Engineer: The target is an HNH domain-containing protein from a Crocinitomicaceae bacterium, with this sequence: MKFCELCQREKKLTFHHLIPKKNHKIKYIKKRFSSIDLNTYGIMTCIDCHKMIHKLIPHKLLALEYNSKEKLINHPELEKFIIWVRLQTKKVK

The starting binder is a nanobody, numbered sequentially along its chain: EVQLVESGGGVVQPGGSLRLSCVASRIIVRDNRMAWYRQTPGNQRDWLATILIGGIPNYADSVKGRFTVSRDNAKNTVYLQMNSLRPEDTALYYCRDNTNGYWGQGTLVTVSS

Analyst: All structures and effects discussed here are a structural model's predictions, plausible but unverified by measurement.

Engineer: For binding to the target, is the binder's R33I+Y59W variant an upgrade or a downgrade?

Analyst: A large predicted downgrade. In the starting binder, R33 in CDR1 forms a salt bridge with target E79, hydrogen-bonds to the backbone of target N74 and rests against both. Binder Y59, in CDR2, only grazes target K69. Isoleucine cannot replace arginine's polar bonds, which may explain the loss, but the variant has no reliable modelled placement and either mutation could contribute.

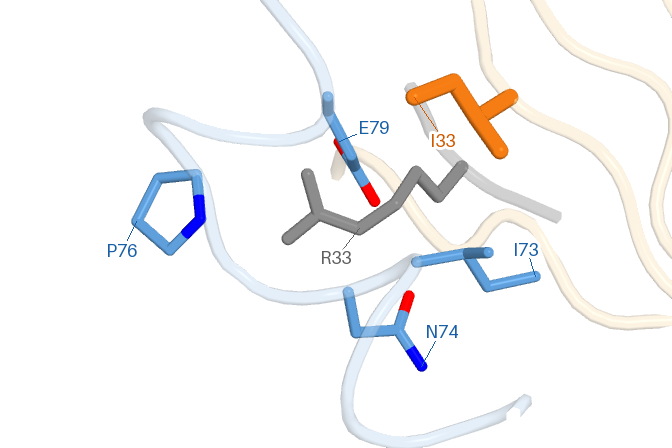
Binder mutation R33I, with the old side chain in gray, the new one in orange and target I73, N74, P76 and E79 in blue. Throughout, dashed lines are the polar contacts of just the one model drawn; some don't hold up in repeat predictions, and the text doesn't count them.

Engineer: True or false: I53Y makes the starting design a weaker binder.

Analyst: False; its predicted binding barely shifts. At this CDR2 position, tyrosine keeps isoleucine's contacts with target E79 and I83, including a backbone hydrogen bond to E79 that needs no particular side chain. Binder I56 gains contact with target I82 and I83, and binder N58 bonds to target Q8, without net benefit. The starting design stays.

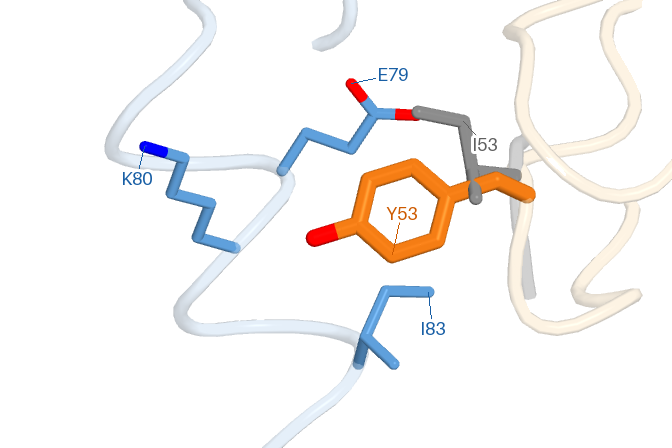
Binder mutation I53Y beside target E79, K80 and I83.

Engineer: Does R33N+Y59L hurt binding?

Analyst: Yes, it is predicted to hurt badly, and no dependable binding arrangement emerges. Asparagine is polar but short and neutral, so it cannot preserve the salt bridge to target E79. That again suggests the binder's positive charge matters, although the accompanying loss of its Y59 prevents a firm attribution.

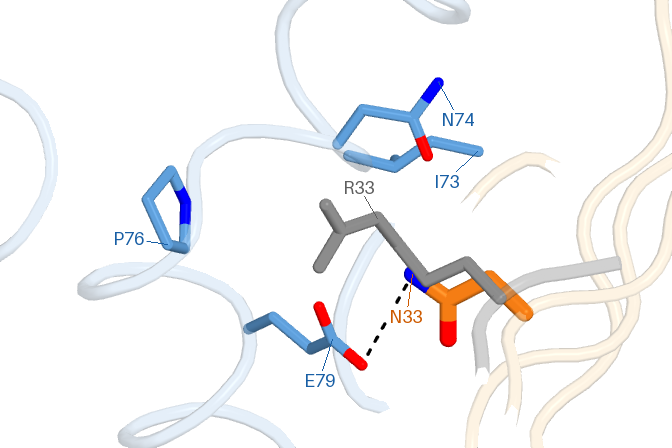
Binder mutation R33N with target I73, N74, P76 and E79.

Engineer: Will G55D let the binder engage the target more strongly?

Analyst: Yes, more strongly, according to the prediction. Neither glycine nor aspartate at this CDR2 position makes lasting contact with the target, but neighbouring binder I56 now reaches target I83. Replacing flexible glycine may steady the loop, though the contacts do not establish that. The G55D variant becomes the best design so far.

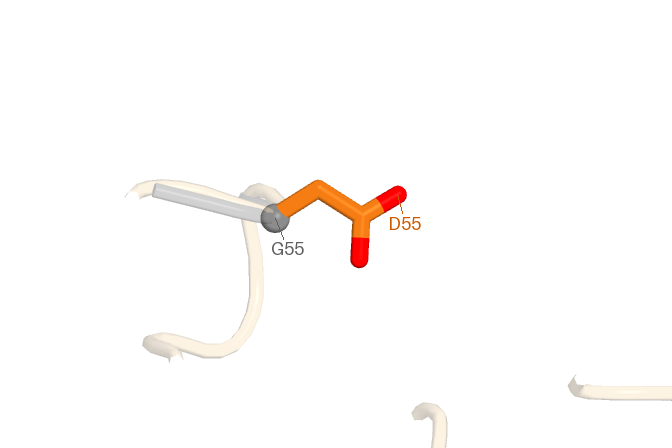
Binder mutation G55D, with no target residue close enough to draw.

Engineer: Say whether adding T50I+G54Y hurts or helps binding.

Analyst: It hurts predicted binding severely. In the binder's CDR2, T50 lies against target I73, while G54 just brushes target I83. Both replacements add bulk, which might crowd the interface or distort the loop. The variant cannot be placed with confidence, so the cause remains open.

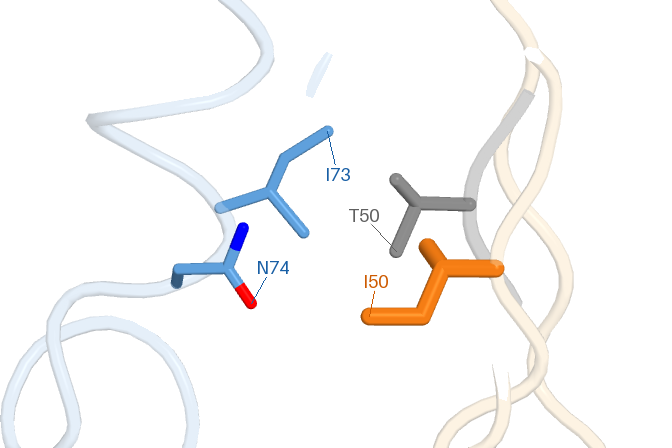
Binder mutation T50I beside target I73 and N74.

Engineer: Is L52I+I56L an upgrade or a downgrade on the best design so far?

Analyst: A predicted upgrade. Both CDR2 mutations change side-chain branching while preserving size and hydrophobicity. Binder residue 52 keeps target E79 but lets go of I82. Binder residue 56 keeps target Q8 and R86 and trades I83 for C7, while binder N58 loses contact with target K69. A better shape fit is plausible, but neither mutation can take the credit alone. Both carry forward with G55D.

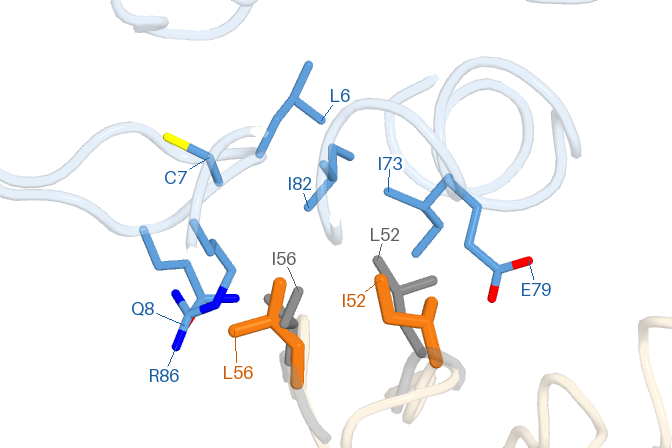
Binder mutations L52I+I56L among target L6, C7, Q8, I73, E79, I82 and R86.

Engineer: True or false: adding P57L weakens binding.

Analyst: True, predicted binding becomes much weaker. This CDR2 residue's backbone still hydrogen-bonds to target Q8, but the backbone bond from binder Y59 to target K69 disappears. Proline restricts backbone motion, so it may hold this stretch in a shape that suits the target.

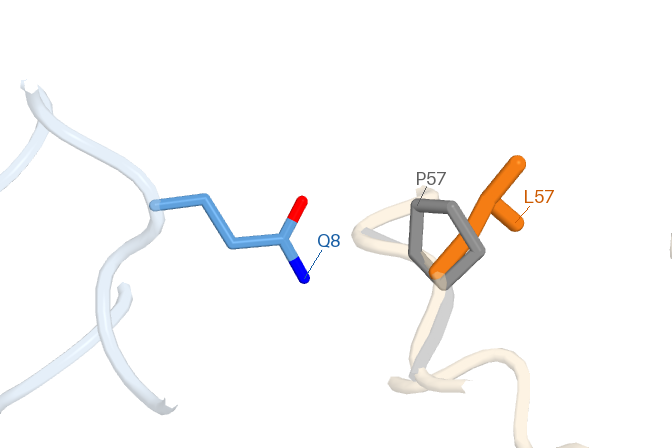
Binder mutation P57L next to target Q8.

Engineer: Does L56T hurt the binder's binding?

Analyst: Yes, the modelled loss is large. Binder L56 nestles against target C7, Q8 and R86. Threonine keeps Q8, loses C7 and replaces the packing against R86 with a hydrogen bond. Binder R33 also gains a hydrogen bond to target N74, and binder I52 reaches target I82. These gains apparently cannot make up for leucine's larger nonpolar surface.

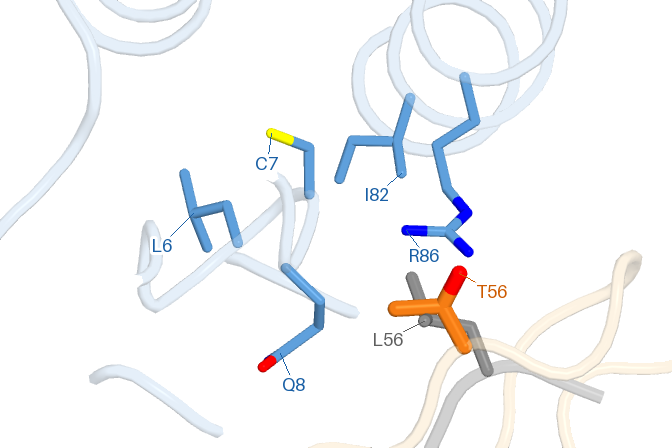
Binder mutation L56T with target L6, C7, Q8, I82 and R86.

Engineer: Will L56Y let the binder engage the target more strongly?

Analyst: No, it is expected to engage far less strongly. Tyrosine's rigid ring may fit poorly where leucine meets target C7, Q8 and R86. There is no trustworthy arrangement of this complex from which to read new contacts, so that remains an inference.

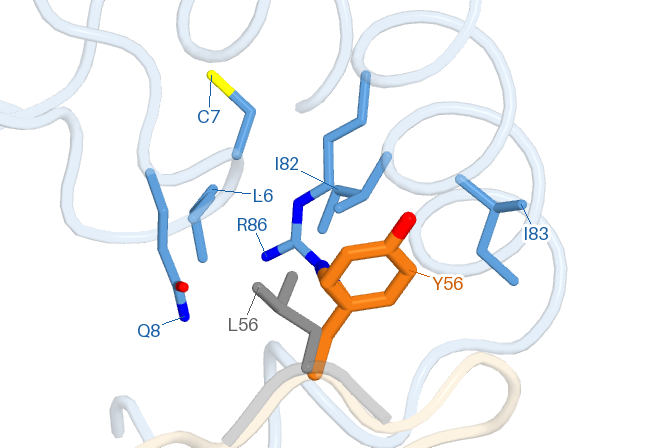
Binder mutation L56Y among target L6, C7, Q8, I82, I83 and R86.

Engineer: Say whether N58T hurts or helps.

Analyst: It hurts computed binding. Binder N58, in CDR2, hydrogen-bonds to the backbone of target E5 and touches target I73. Threonine instead bonds to target Q8 and leans on K69. Binder I52 gains contact with I73 as framework W47 loses it, and binder D61 gains a salt bridge to K69. The short, branched side chain seems to favor a less useful set of contacts.

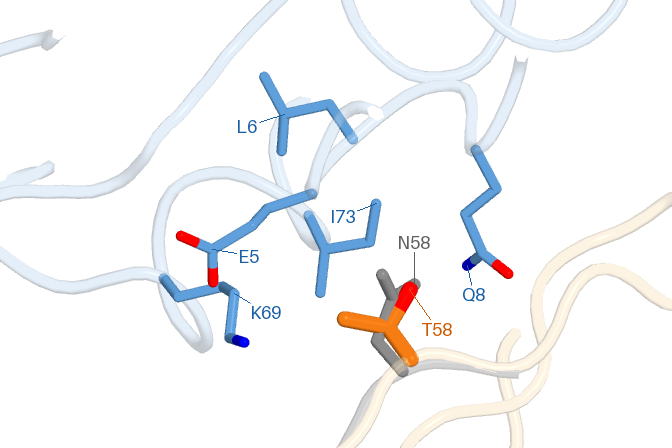
Binder mutation N58T with target E5, L6, Q8, K69 and I73.

Engineer: For binding, is P57H an upgrade or a downgrade?

Analyst: A steep downgrade in the prediction. The backbone bond to target Q8 survives again, but binder I53 stops packing against target E79. Binder D61 is no longer close to the similarly charged target E5, yet that brings no rescue. Leucine and histidine differ chemically and both fare poorly, which points to the loss of proline's backbone constraint.

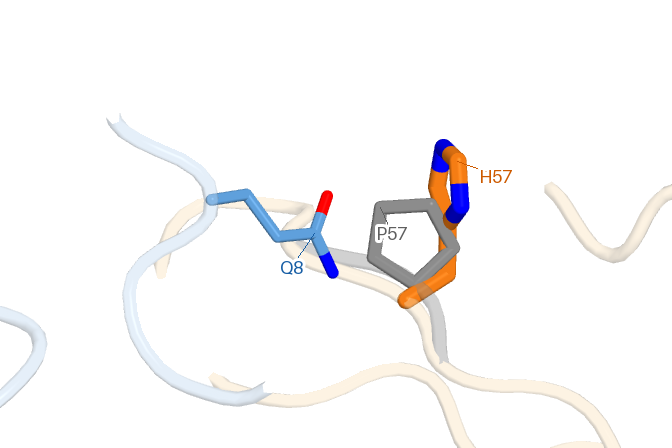
Binder mutation P57H next to target Q8.

Engineer: True or false: N58Y makes the nanobody a weaker binder.

Analyst: False, it is predicted to become a stronger one. Tyrosine retains the contact with target I73, moves the hydrogen bond from the backbone of target E5 to that of L6, and also lies against L6. Its ring probably suits these two hydrophobic residues while its hydroxyl supplies a polar bond, a span threonine cannot offer. N58Y joins L52I+G55D+I56L in the best design so far.

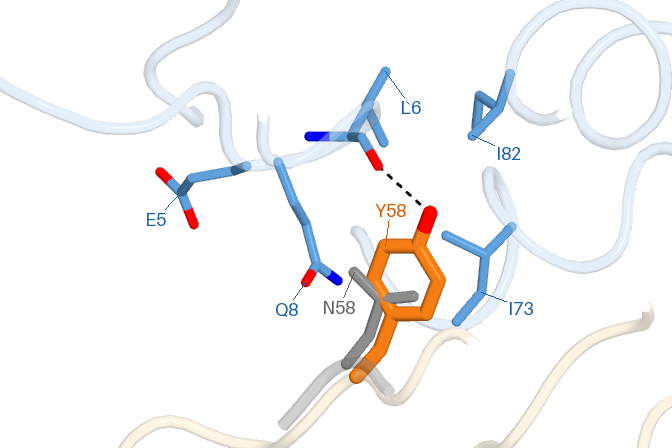
Binder mutation N58Y among target E5, L6, Q8, I73 and I82.

Engineer: With binder Y58 in place, will L56Y strengthen engagement?

Analyst: No, modelled binding weakens. In this design, binder L56 touches target Q8 and R86. Tyrosine keeps only R86, although binder Y58 picks up Q8. The penalty is milder than in the earlier L56Y trial, suggesting that neighbouring residues affect how well the ring is tolerated.

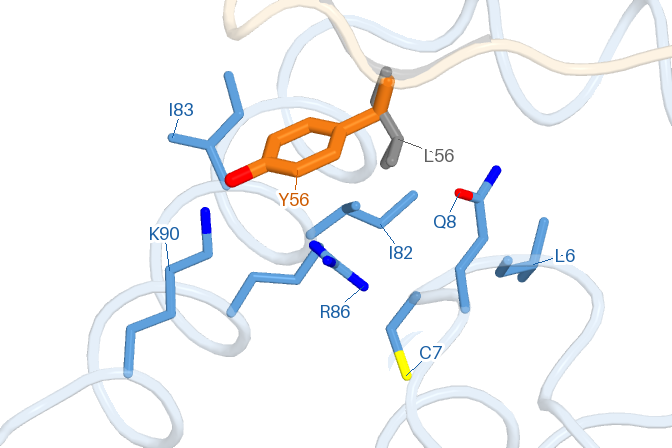
Binder mutation L56Y with target L6, C7, Q8, I82, I83, R86 and K90.

Engineer: Will T50N let the binder hold the target more tightly?

Analyst: No, the predicted hold is much looser. Asparagine still meets target I73 and adds a hydrogen bond to target N74, but binder N98 in CDR3 loses its contact with N74. The new bond may disturb the existing fit, and asparagine lacks threonine's methyl group, a natural partner for hydrophobic I73.

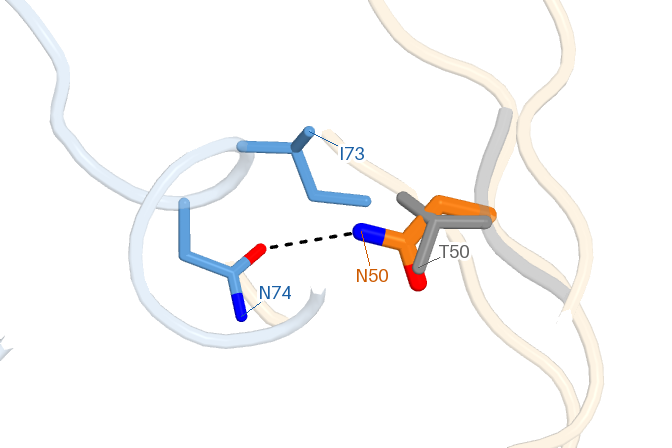
Binder mutation T50N beside target I73 and N74.

Engineer: Say whether L56F hurts or helps binding to the target.

Analyst: It is predicted to hurt. Phenylalanine keeps target R86 but exchanges Q8 for I83. It has no hydroxyl, so the trouble it shares with tyrosine probably lies in the ring's size or shape. Together with the threonine trial, this suggests a preference for a medium-sized aliphatic side chain.

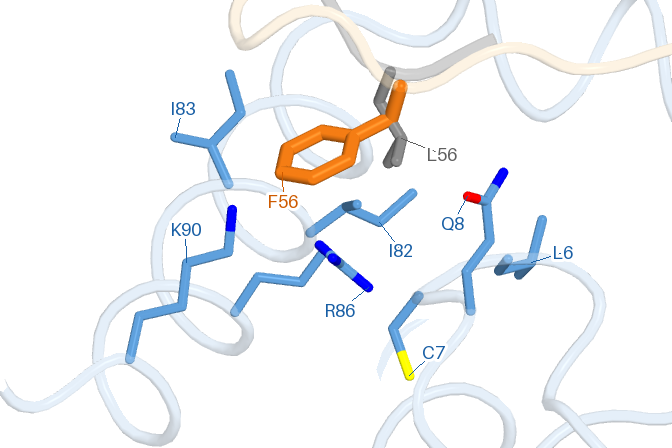
Binder mutation L56F among target L6, C7, Q8, I82, I83, R86 and K90.

Engineer: Is the R33K+T50A variant an upgrade or a downgrade?

Analyst: A downgrade in computed binding. Lysine preserves the salt bridge and packing with target E79 and the bond to the backbone of target N74, but no longer packs against N74. Alanine scarcely reaches target I73, and binder N98 also loses N74. Thinner packing probably explains the loss, though this trial cannot separate the two mutations.

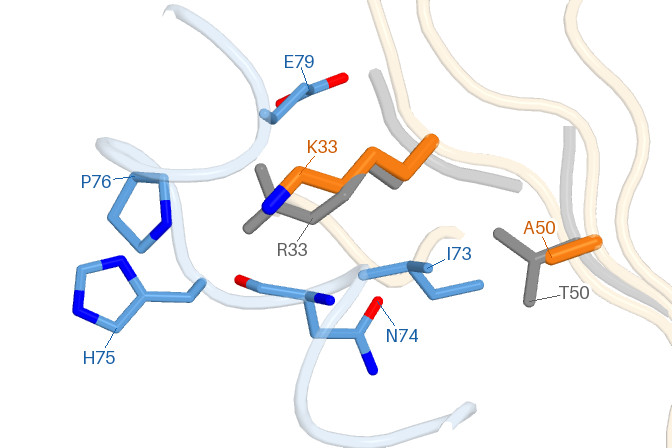
Binder mutations R33K+T50A with target I73, N74, H75, P76 and E79.

Engineer: Which design is best overall?

Analyst: The one carrying L52I+G55D+I56L+N58Y, all in CDR2. It has a confidently modelled interface and is predicted to bind far better than the start. Its sequence is: EVQLVESGGGVVQPGGSLRLSCVASRIIVRDNRMAWYRQTPGNQRDWLATIIIGDLPYYADSVKGRFTVSRDNAKNTVYLQMNSLRPEDTALYYCRDNTNGYWGQGTLVTVSS

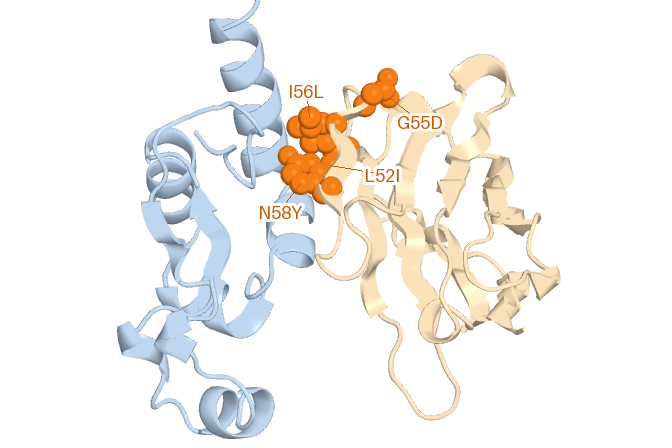
The whole final complex, with the target in pale blue, the binder in pale orange and side chains that differ from the start as orange spheres.

Engineer: What does this target want from a binder?

Analyst: Along the target's helical surface, the predictions favor a long, positive side chain at binder position 33, where arginine meets target E79 and N74, and a compact threonine at 50 against target I73. Binder I52 and I53 rest on E79, and position 53 also accepts tyrosine. The binder's Y37 and W47 cover target E70, its W47 and Y59 meet K69, and its N98 meets N74, though no trial isolates their preferences.

At the target's loop from E5 to Q8, the predictions favor an aliphatic residue at binder position 56, with leucine there and isoleucine at 52 the best pairing tried. They also favor proline at 57, tyrosine at 58 to span target L6 and I73, and aspartate over glycine at 55, just outside the contact surface.

They argue against replacing binder P57, putting an aromatic ring or threonine at 56, or using threonine at 58 or asparagine at 50. Removing the charge at 33 also looks risky, though that evidence comes only from paired mutations. An extra hydrogen bond appears to be a poor trade here when it costs existing packing.